# Editing a minibinder against MbtH

The target was protein MbtH from Mycobacterium bovis: MSTNPFDDDNGAFFVLVNDEDQHSLWPVFADIPAGWRVVHGEASRAACLDYVEKNWTDLRPKSLRDAMAED

The starting design was a 90-residue minibinder: SKSPLTKKDVAIILGKIQYVRVLEKQPGVSKEEIKKYVKDIKDIYNYLKELEDINELDKIIGKDLIDQIKELYEELKDSPYKDVIEDLFQ

The two are predicted to dock like this:
Amino acid sequence: MSTNPFDDDNGAFFVLVNDEDQHSLWPVFADIPAGWRVVHGEASRAACLDYVEKNWTDLRPKSLRDAMAED
Amino acid sequence: SKSPLTKKDVAIILGKIQYVRVLEKQPGVSKEEIKKYVKDIKDIYNYLKELEDINELDKIIGKDLIDQIKELYEELKDSPYKDVIEDLFQ
């Protein structure tokens, strides 16, 4: 078994999102960190990463995106 | 050219950062175990620093991740795991 849970292709994961619309892979056995919420899973590593690819449309933190959109 | 930071990469990196925060607050986690994950973060940090010389978009995303890693380091310096930081960054 992998010693790093984020590299375990056989693990179960969530996708988490914070208030900056940033997305994170997350192993289901770990406590959910403050400021993050579950938006997908429990699912395979591949399915969670596919969710991220399809749903995280702009990698810039929301606060930065808002600042860059001002004149 | 192709971005060296994919959405999948960033999601994994953000998870790894937060995972150290969760581990440092759990009772009974050894310094050796934390050091393993902090070393991985250090390798990521070094990779992100190299991206600053590649293109502007990767600089923006990489800088945000670097800032979050720096914040994690400051949190660890205020924790029982400060020796791990000192050992890795001597």

Structures and binding changes alike were predicted by computer, and none was measured in a laboratory.

At the starting site, the binder's first helix lay across the target. Binder Lys7 and Val10 met target Trp56, while binder Ala11 and Gly15 made backbone hydrogen bonds to target Leu25 and Ser24, respectively. Further along, binder Tyr19 sat among target Pro5, Phe6, Trp26, Phe29 and Ala30. The second helix reached target Asn4 and Pro5, and the third met target Gln22 and the Leu59–Pro61 loop. Each variant was made from, and compared with, the best design so far, called the incumbent.

1. As a variant of the starting design, K8V/V10W/L14Y was predicted to be an about equally effective binder. In the first helix, Val8 added contact with target Glu53, and Trp10 with target Leu59. Binder Tyr14 hydrogen-bonded to target Gln22 and exchanged target Trp36 for Trp56. Losses elsewhere, including binder Asp40's hydrogen bond to target Asn4, may have offset these gains. The starting design remained the incumbent.

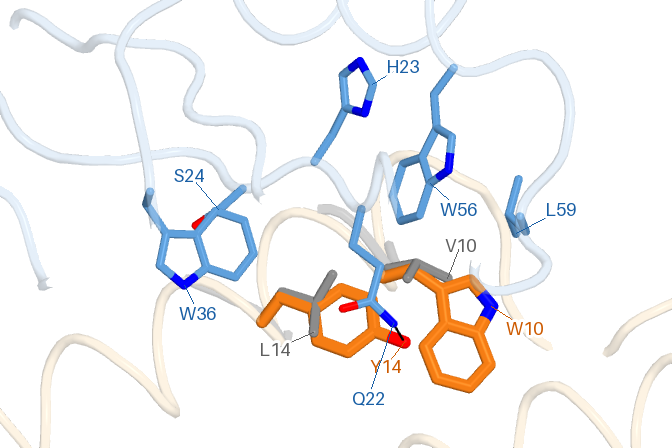
L14Y and V10W near target Gln22, Trp36, Trp56 and Leu59, with old side chains gray, new ones orange and target residues blue. Throughout, dashed lines are the polar contacts of just the one model drawn; some don't hold up in repeat predictions, and the text doesn't count them.

2. In silico, the V22P/K36E/I61F variant's affinity declined sharply. Binder Val22 had rested against target Trp26 and Pro33, and proline, which also tends to disrupt helices, held neither. Binder Phe61 kept target Leu59 but traded Arg60 for Pro61, while binder position 36 stayed peripheral. Either the proline or the bulkier ring could have been responsible, and the edits were dropped.

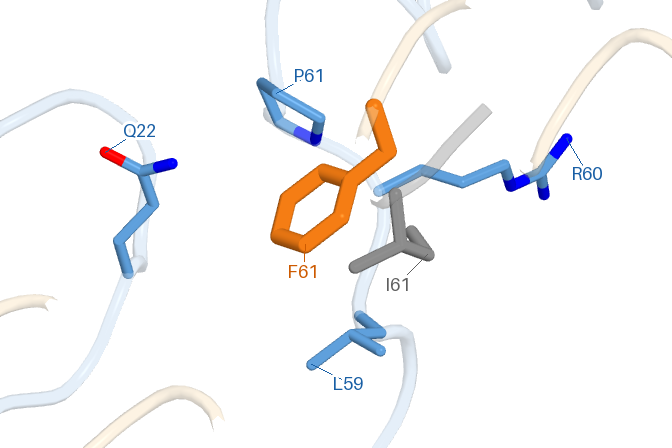
I61F beside target Leu59, Arg60 and Pro61.

3. A11W/Y19I/D64S was predicted to weaken binding greatly and was discarded. Binder Trp11 reached target Cys48 and Leu49, but Ile19 lost the tyrosine's contacts with target Pro5, Phe29 and Ala30. Binder Ser64 still hydrogen-bonded to target Gln22. Losing the aromatic ring plausibly hurt, as might placing tryptophan where the two backbones came close.

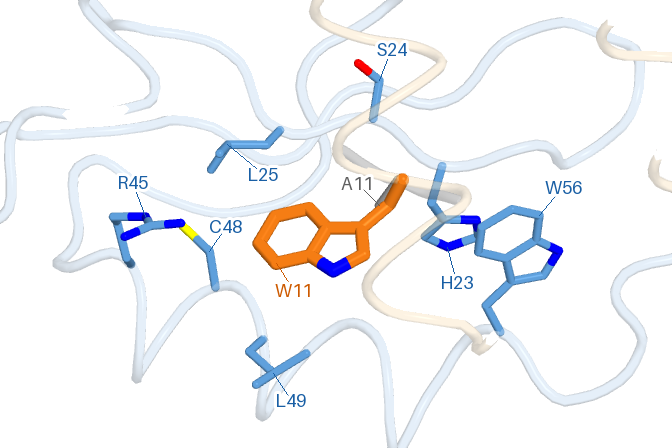
A11W among target Ser24, Leu25, Cys48 and Leu49.

4. I12N/Y19K/Q68I probably left the binder holding the target less tightly, according to the prediction. Binder Lys19 retained only target Phe6 and Trp26, suggesting that a flexible, charged chain suited this nonpolar patch poorly. Binder Asn12 gave up target Leu49, and Ile68 could not reproduce glutamine's hydrogen bond to target Gln22. The incumbent stood.

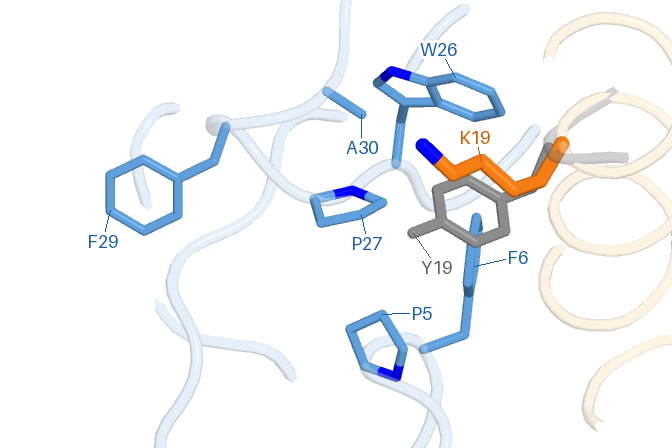
Y19K facing target Pro5, Phe6, Trp26 and Phe29.

5. With Q18D/Y19F/E50G, computed binding stayed roughly put. Binder Phe19 kept all the tyrosine's partners and added target Pro27, so the hydroxyl appeared dispensable. Binder Asp18 remained against target Trp26 and Pro33 and hydrogen-bonded to target Trp36. Gly50 lay away from the interface in the binder's second helix, where glycine may have cost stability. Nothing was carried forward.

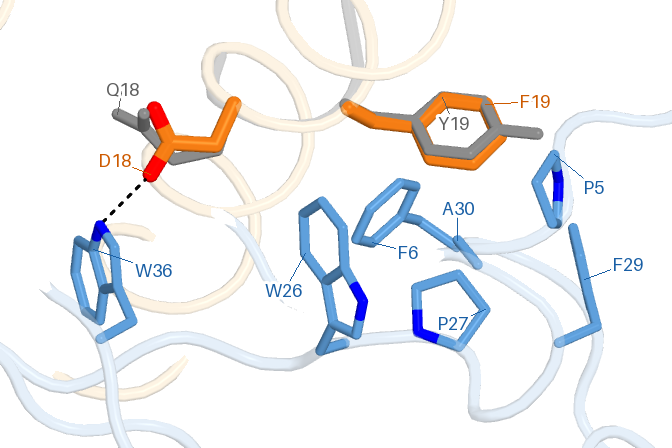
Y19F and Q18D with target Phe6, Trp26, Pro27 and Trp36.

6. Had I12E/L14M/Q68T been adopted, the target would have been held about equally tightly in the model. Binder Glu12 kept target Leu49 and formed a salt bridge with target Arg45. Binder Met14 stayed on target Trp36 while exchanging Gln22 for Ser24. Against the new charge pair, binder Thr68 lost the hydrogen bond to target Gln22, and binder Tyr19 slipped from target Pro5 and Phe29.

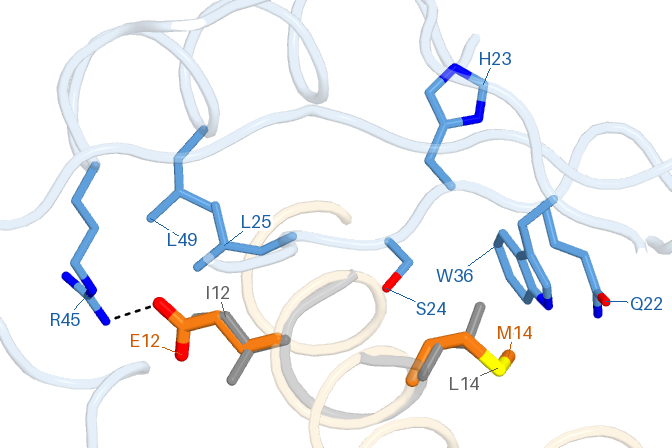
L14M and I12E near target Ser24, Trp36, Arg45 and Leu49.

7. As a variant of the incumbent, Y19F/E32K/I54V was a stronger predicted binder and replaced it. Binder Phe19 again added target Pro27 to the tyrosine's contacts, and binder Leu57 met target Arg60. Binder positions 32 and 54 had no lasting target contact before or after. Phenylalanine plausibly suited the nonpolar patch, but it had also appeared in the neutral fifth variant, so the gain could not be assigned to it alone.

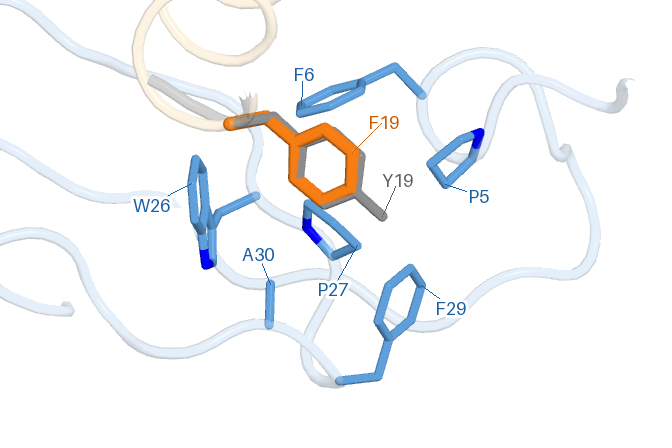
Y19F among target Pro5, Phe6, Trp26, Pro27, Phe29 and Ala30.

8. In silico, the D58V/K70E/D78N variant's affinity improved slightly, making it the incumbent. All three positions lay in the binder's third helix, and none engaged the target in either form. Elsewhere, binder Lys16 gained a salt bridge with target Asp7, while binder Gln68 lost its hydrogen bond to target Gln22. Any benefit was presumably indirect.

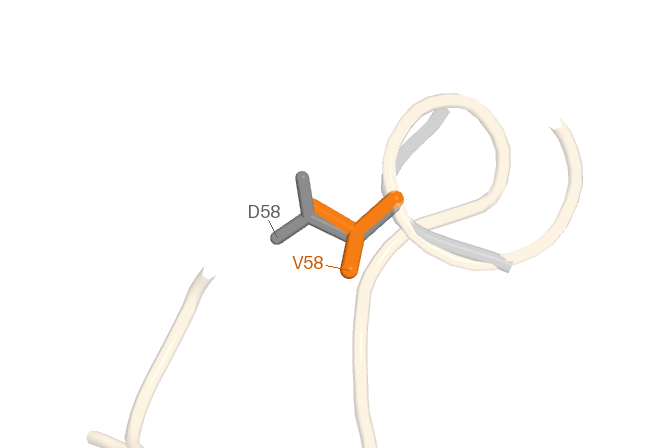
D58V, with no target residue near enough to draw.

9. I34M/P80E/I85L was predicted to leave binding essentially unchanged and was not kept. These positions, in the binder's second helix, a loop and the fourth helix, stayed off the interface. Binder Lys36 picked up target Ser2 and binder Asp64 touched target Pro61, while the salt bridge to target Asp7 disappeared at no evident net cost.

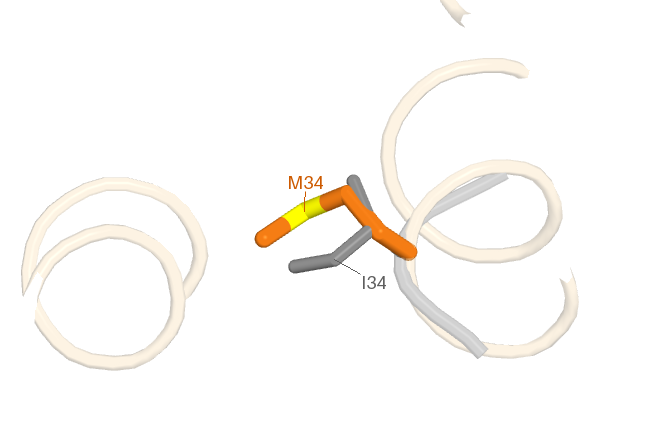
I34M, with no target residue close enough to show.

10. The prediction was that I12L/F19I/Y37M left the target less tightly bound, so the incumbent stayed. Binder Leu12 spread onto target Phe6, Leu25 and Arg45. However, binder Ile19 lost target Pro5 and Phe29, and binder Met37 lost target Asn4. As in the third variant, isoleucine covered less of the patch than a ring, suggesting that hydrophobicity alone was insufficient at position 19.

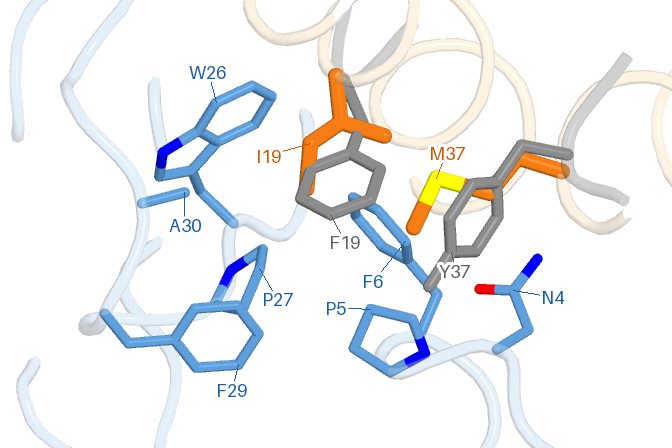
F19I and Y37M beside target Asn4, Pro5, Phe6 and Phe29.

11. With V38I/I61L/D83E, predicted binding held about level, and the edits were set aside. Binder Leu61 leaned on target Leu59 as isoleucine had, consistent with their similar size and chemistry. Binder positions 38 and 83 remained out of contact. Nearby, binder Ile60 gained target Leu64 as binder Leu57 released target Arg60.

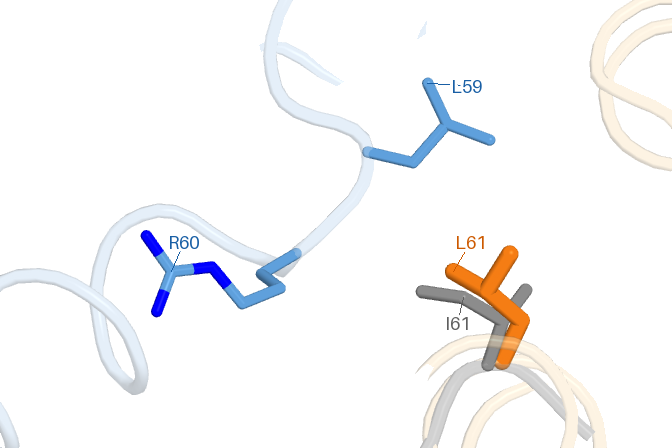
I61L next to target Leu59 and Arg60.

12. Adopting L14Q/K16W/I61F would have left the target far more weakly held, by prediction, and it was rejected. Binder Gln14 hydrogen-bonded to target Gln22 and the His23 backbone but lost leucine's contact with target Trp36. Binder Trp16 kept target Phe6 and added Asn4, forfeiting the salt bridge to target Asp7. Binder Phe61 still touched target Leu59. Both variants containing I61F had now fared very poorly, although neither isolated it.

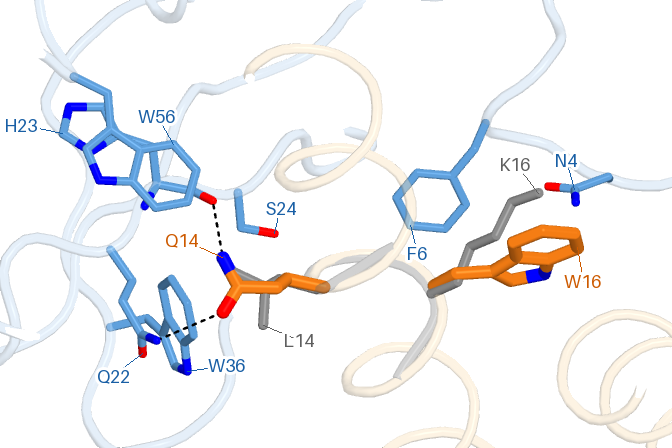
L14Q and K16W with target Asn4, Phe6, Gln22, His23 and Trp36.

13. As a variant of the incumbent, K16M/Q18W/D64Q was modelled as a comparable binder and did not displace it. Binder Met16 kept target Phe6 without the salt bridge, and binder Trp18 met target Trp26, Pro33 and Trp36, just as glutamine had. Binder Gln64 exchanged a hydrogen bond to target Gln22 for contact with target Pro61. Neither lost polar interaction seemed essential.

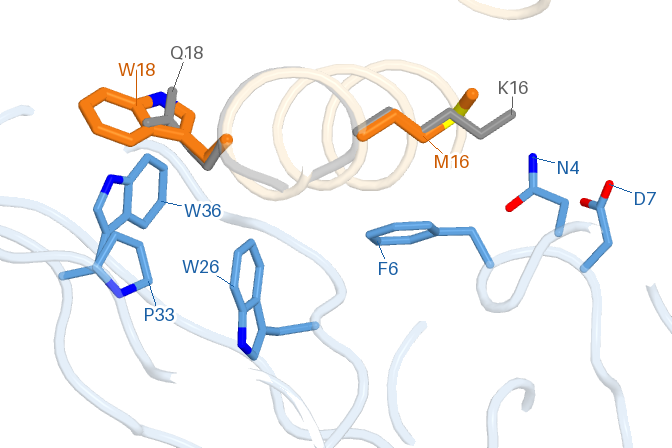
Q18W and K16M near target Phe6, Asp7, Trp26, Pro33 and Trp36.

14. In silico, the I12E/K16R/I61L variant's affinity declined, and it was dropped. Binder Arg16 and Leu61 preserved their predecessors' contacts. Binder Glu12 again paired with target Arg45, but this time it lost target Leu49 and sat close to the negatively charged target Asp7. That repulsion, not seen in the neutral sixth variant, may have outweighed the salt bridge.

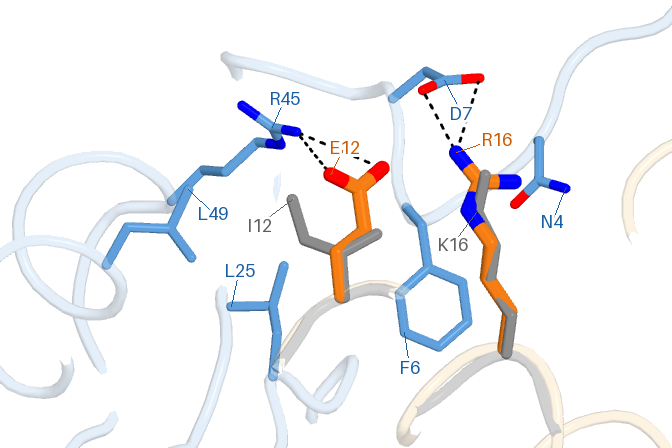
I12E and K16R near target Phe6, Asp7, Arg45 and Leu49.

15. S1P/K16R/I60E was predicted to weaken binding and was not retained. Binder Pro1 stayed clear of the target, and Arg16 kept target Phe6 and Asp7. Binder Ile60 had only grazed target Arg60 and Leu64, whereas Glu60 settled against target Pro61. Binder Leu14 shifted from target Trp36 to Trp56. These contacts offered no clear explanation, though K16R had accompanied both this decline and the previous one.

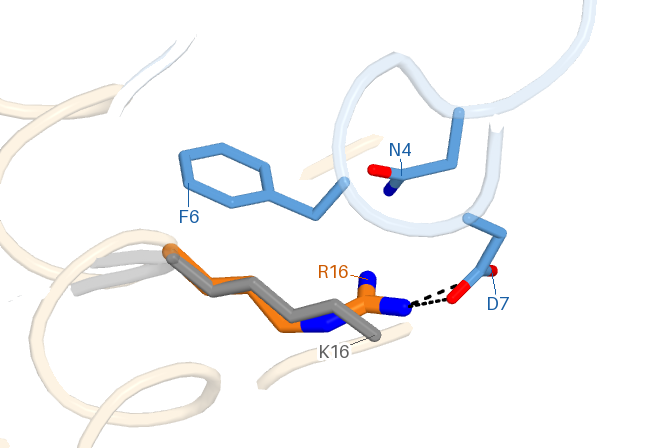
K16R beside target Asn4, Phe6 and Asp7.

16. In the model, K2P/D67N/Y73F probably left the binder gripping slightly more tightly, and it became the incumbent. Binder position 2 lay in a loop and positions 67 and 73 in the third helix, all without sustained target contact. The interface contacts were unchanged and did not explain the small gain.

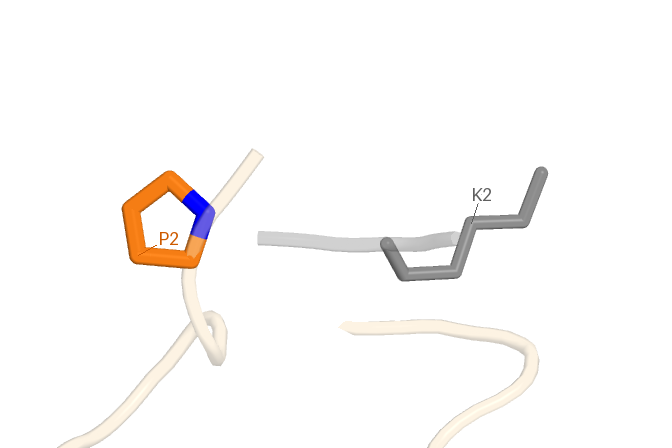
K2P, with the old binder laid onto the new pose and no target residue near enough to draw.

17. With K8H/I12L/D64M, computed binding stayed about where it was, so the incumbent was retained. Binder His8 added hydrogen bonds to target Glu53 and the Leu49 backbone, and binder Leu12 added target Phe6 and Leu25. Meanwhile, binder Met64 lost the hydrogen bond to target Gln22, and binder Ala11 and Gln18 lost target Ser24 and Pro33, respectively. Gains and losses may have cancelled.

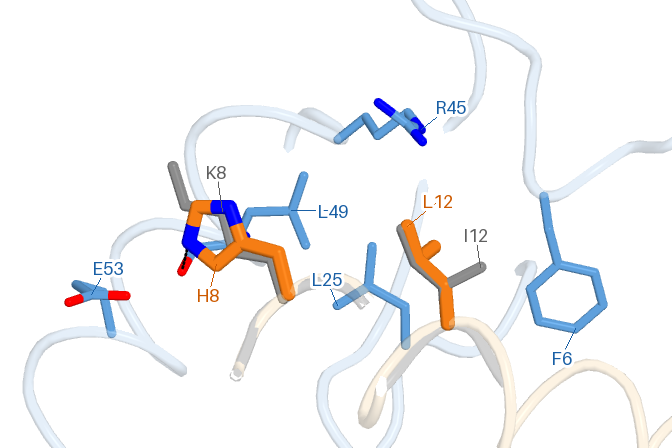
I12L and K8H with target Phe6, Leu25, Leu49 and Glu53.

The best design overall was the sixteenth variant: SPSPLTKKDVAIILGKIQFVRVLEKQPGVSKKEIKKYVKDIKDIYNYLKELEDVNELVKIIGKDLINQIEELFEELKNSPYKDVIEDLFQ

It combined Y19F/E32K/I54V, D58V/K70E/D78N and K2P/D67N/Y73F. It was predicted to bind far better than the starting design, with a confidently modelled interface. Of its edited residues, only Phe19 consistently touched the target.

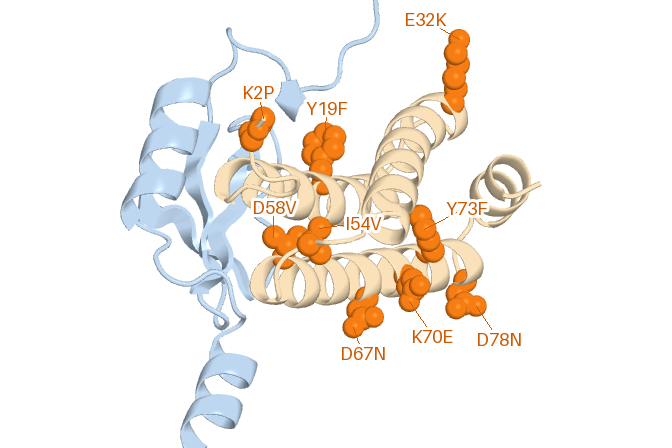
The final complex, with the target pale blue, the binder pale orange and side chains that differ from the start as orange spheres.

The predictions favored a binder whose first helix carried most of the interface. The clearest preference was for an aromatic ring at binder position 19, against target Pro5, Phe6, Trp26, Pro27, Phe29 and Ala30. Every variant with isoleucine or lysine there fared worse. The best design also kept small Ala11 and Gly15 against the target's Ser24–Leu25 strand, and nonpolar Val10, Leu14 and Val22 on target Trp56, Trp36 and Trp26, respectively. At the flanks, binder Tyr37 and Asp40 held target Asn4, and aliphatic Ile61 covered target Leu59. Binder positions 8, 18 and 64 accepted varied side chains, and position 16 accepted lysine or methionine against target Phe6.

The predictions argued against binder Trp11, Gln14, Pro22 and Phe61, against tryptophan or arginine at position 16, and against a negative charge close to target Asp7. Because edits always came in groups, each of these preferences remained an inference. Added contacts alone did not reliably improve predicted binding, and the variants that advanced all preserved the first helix's existing packing.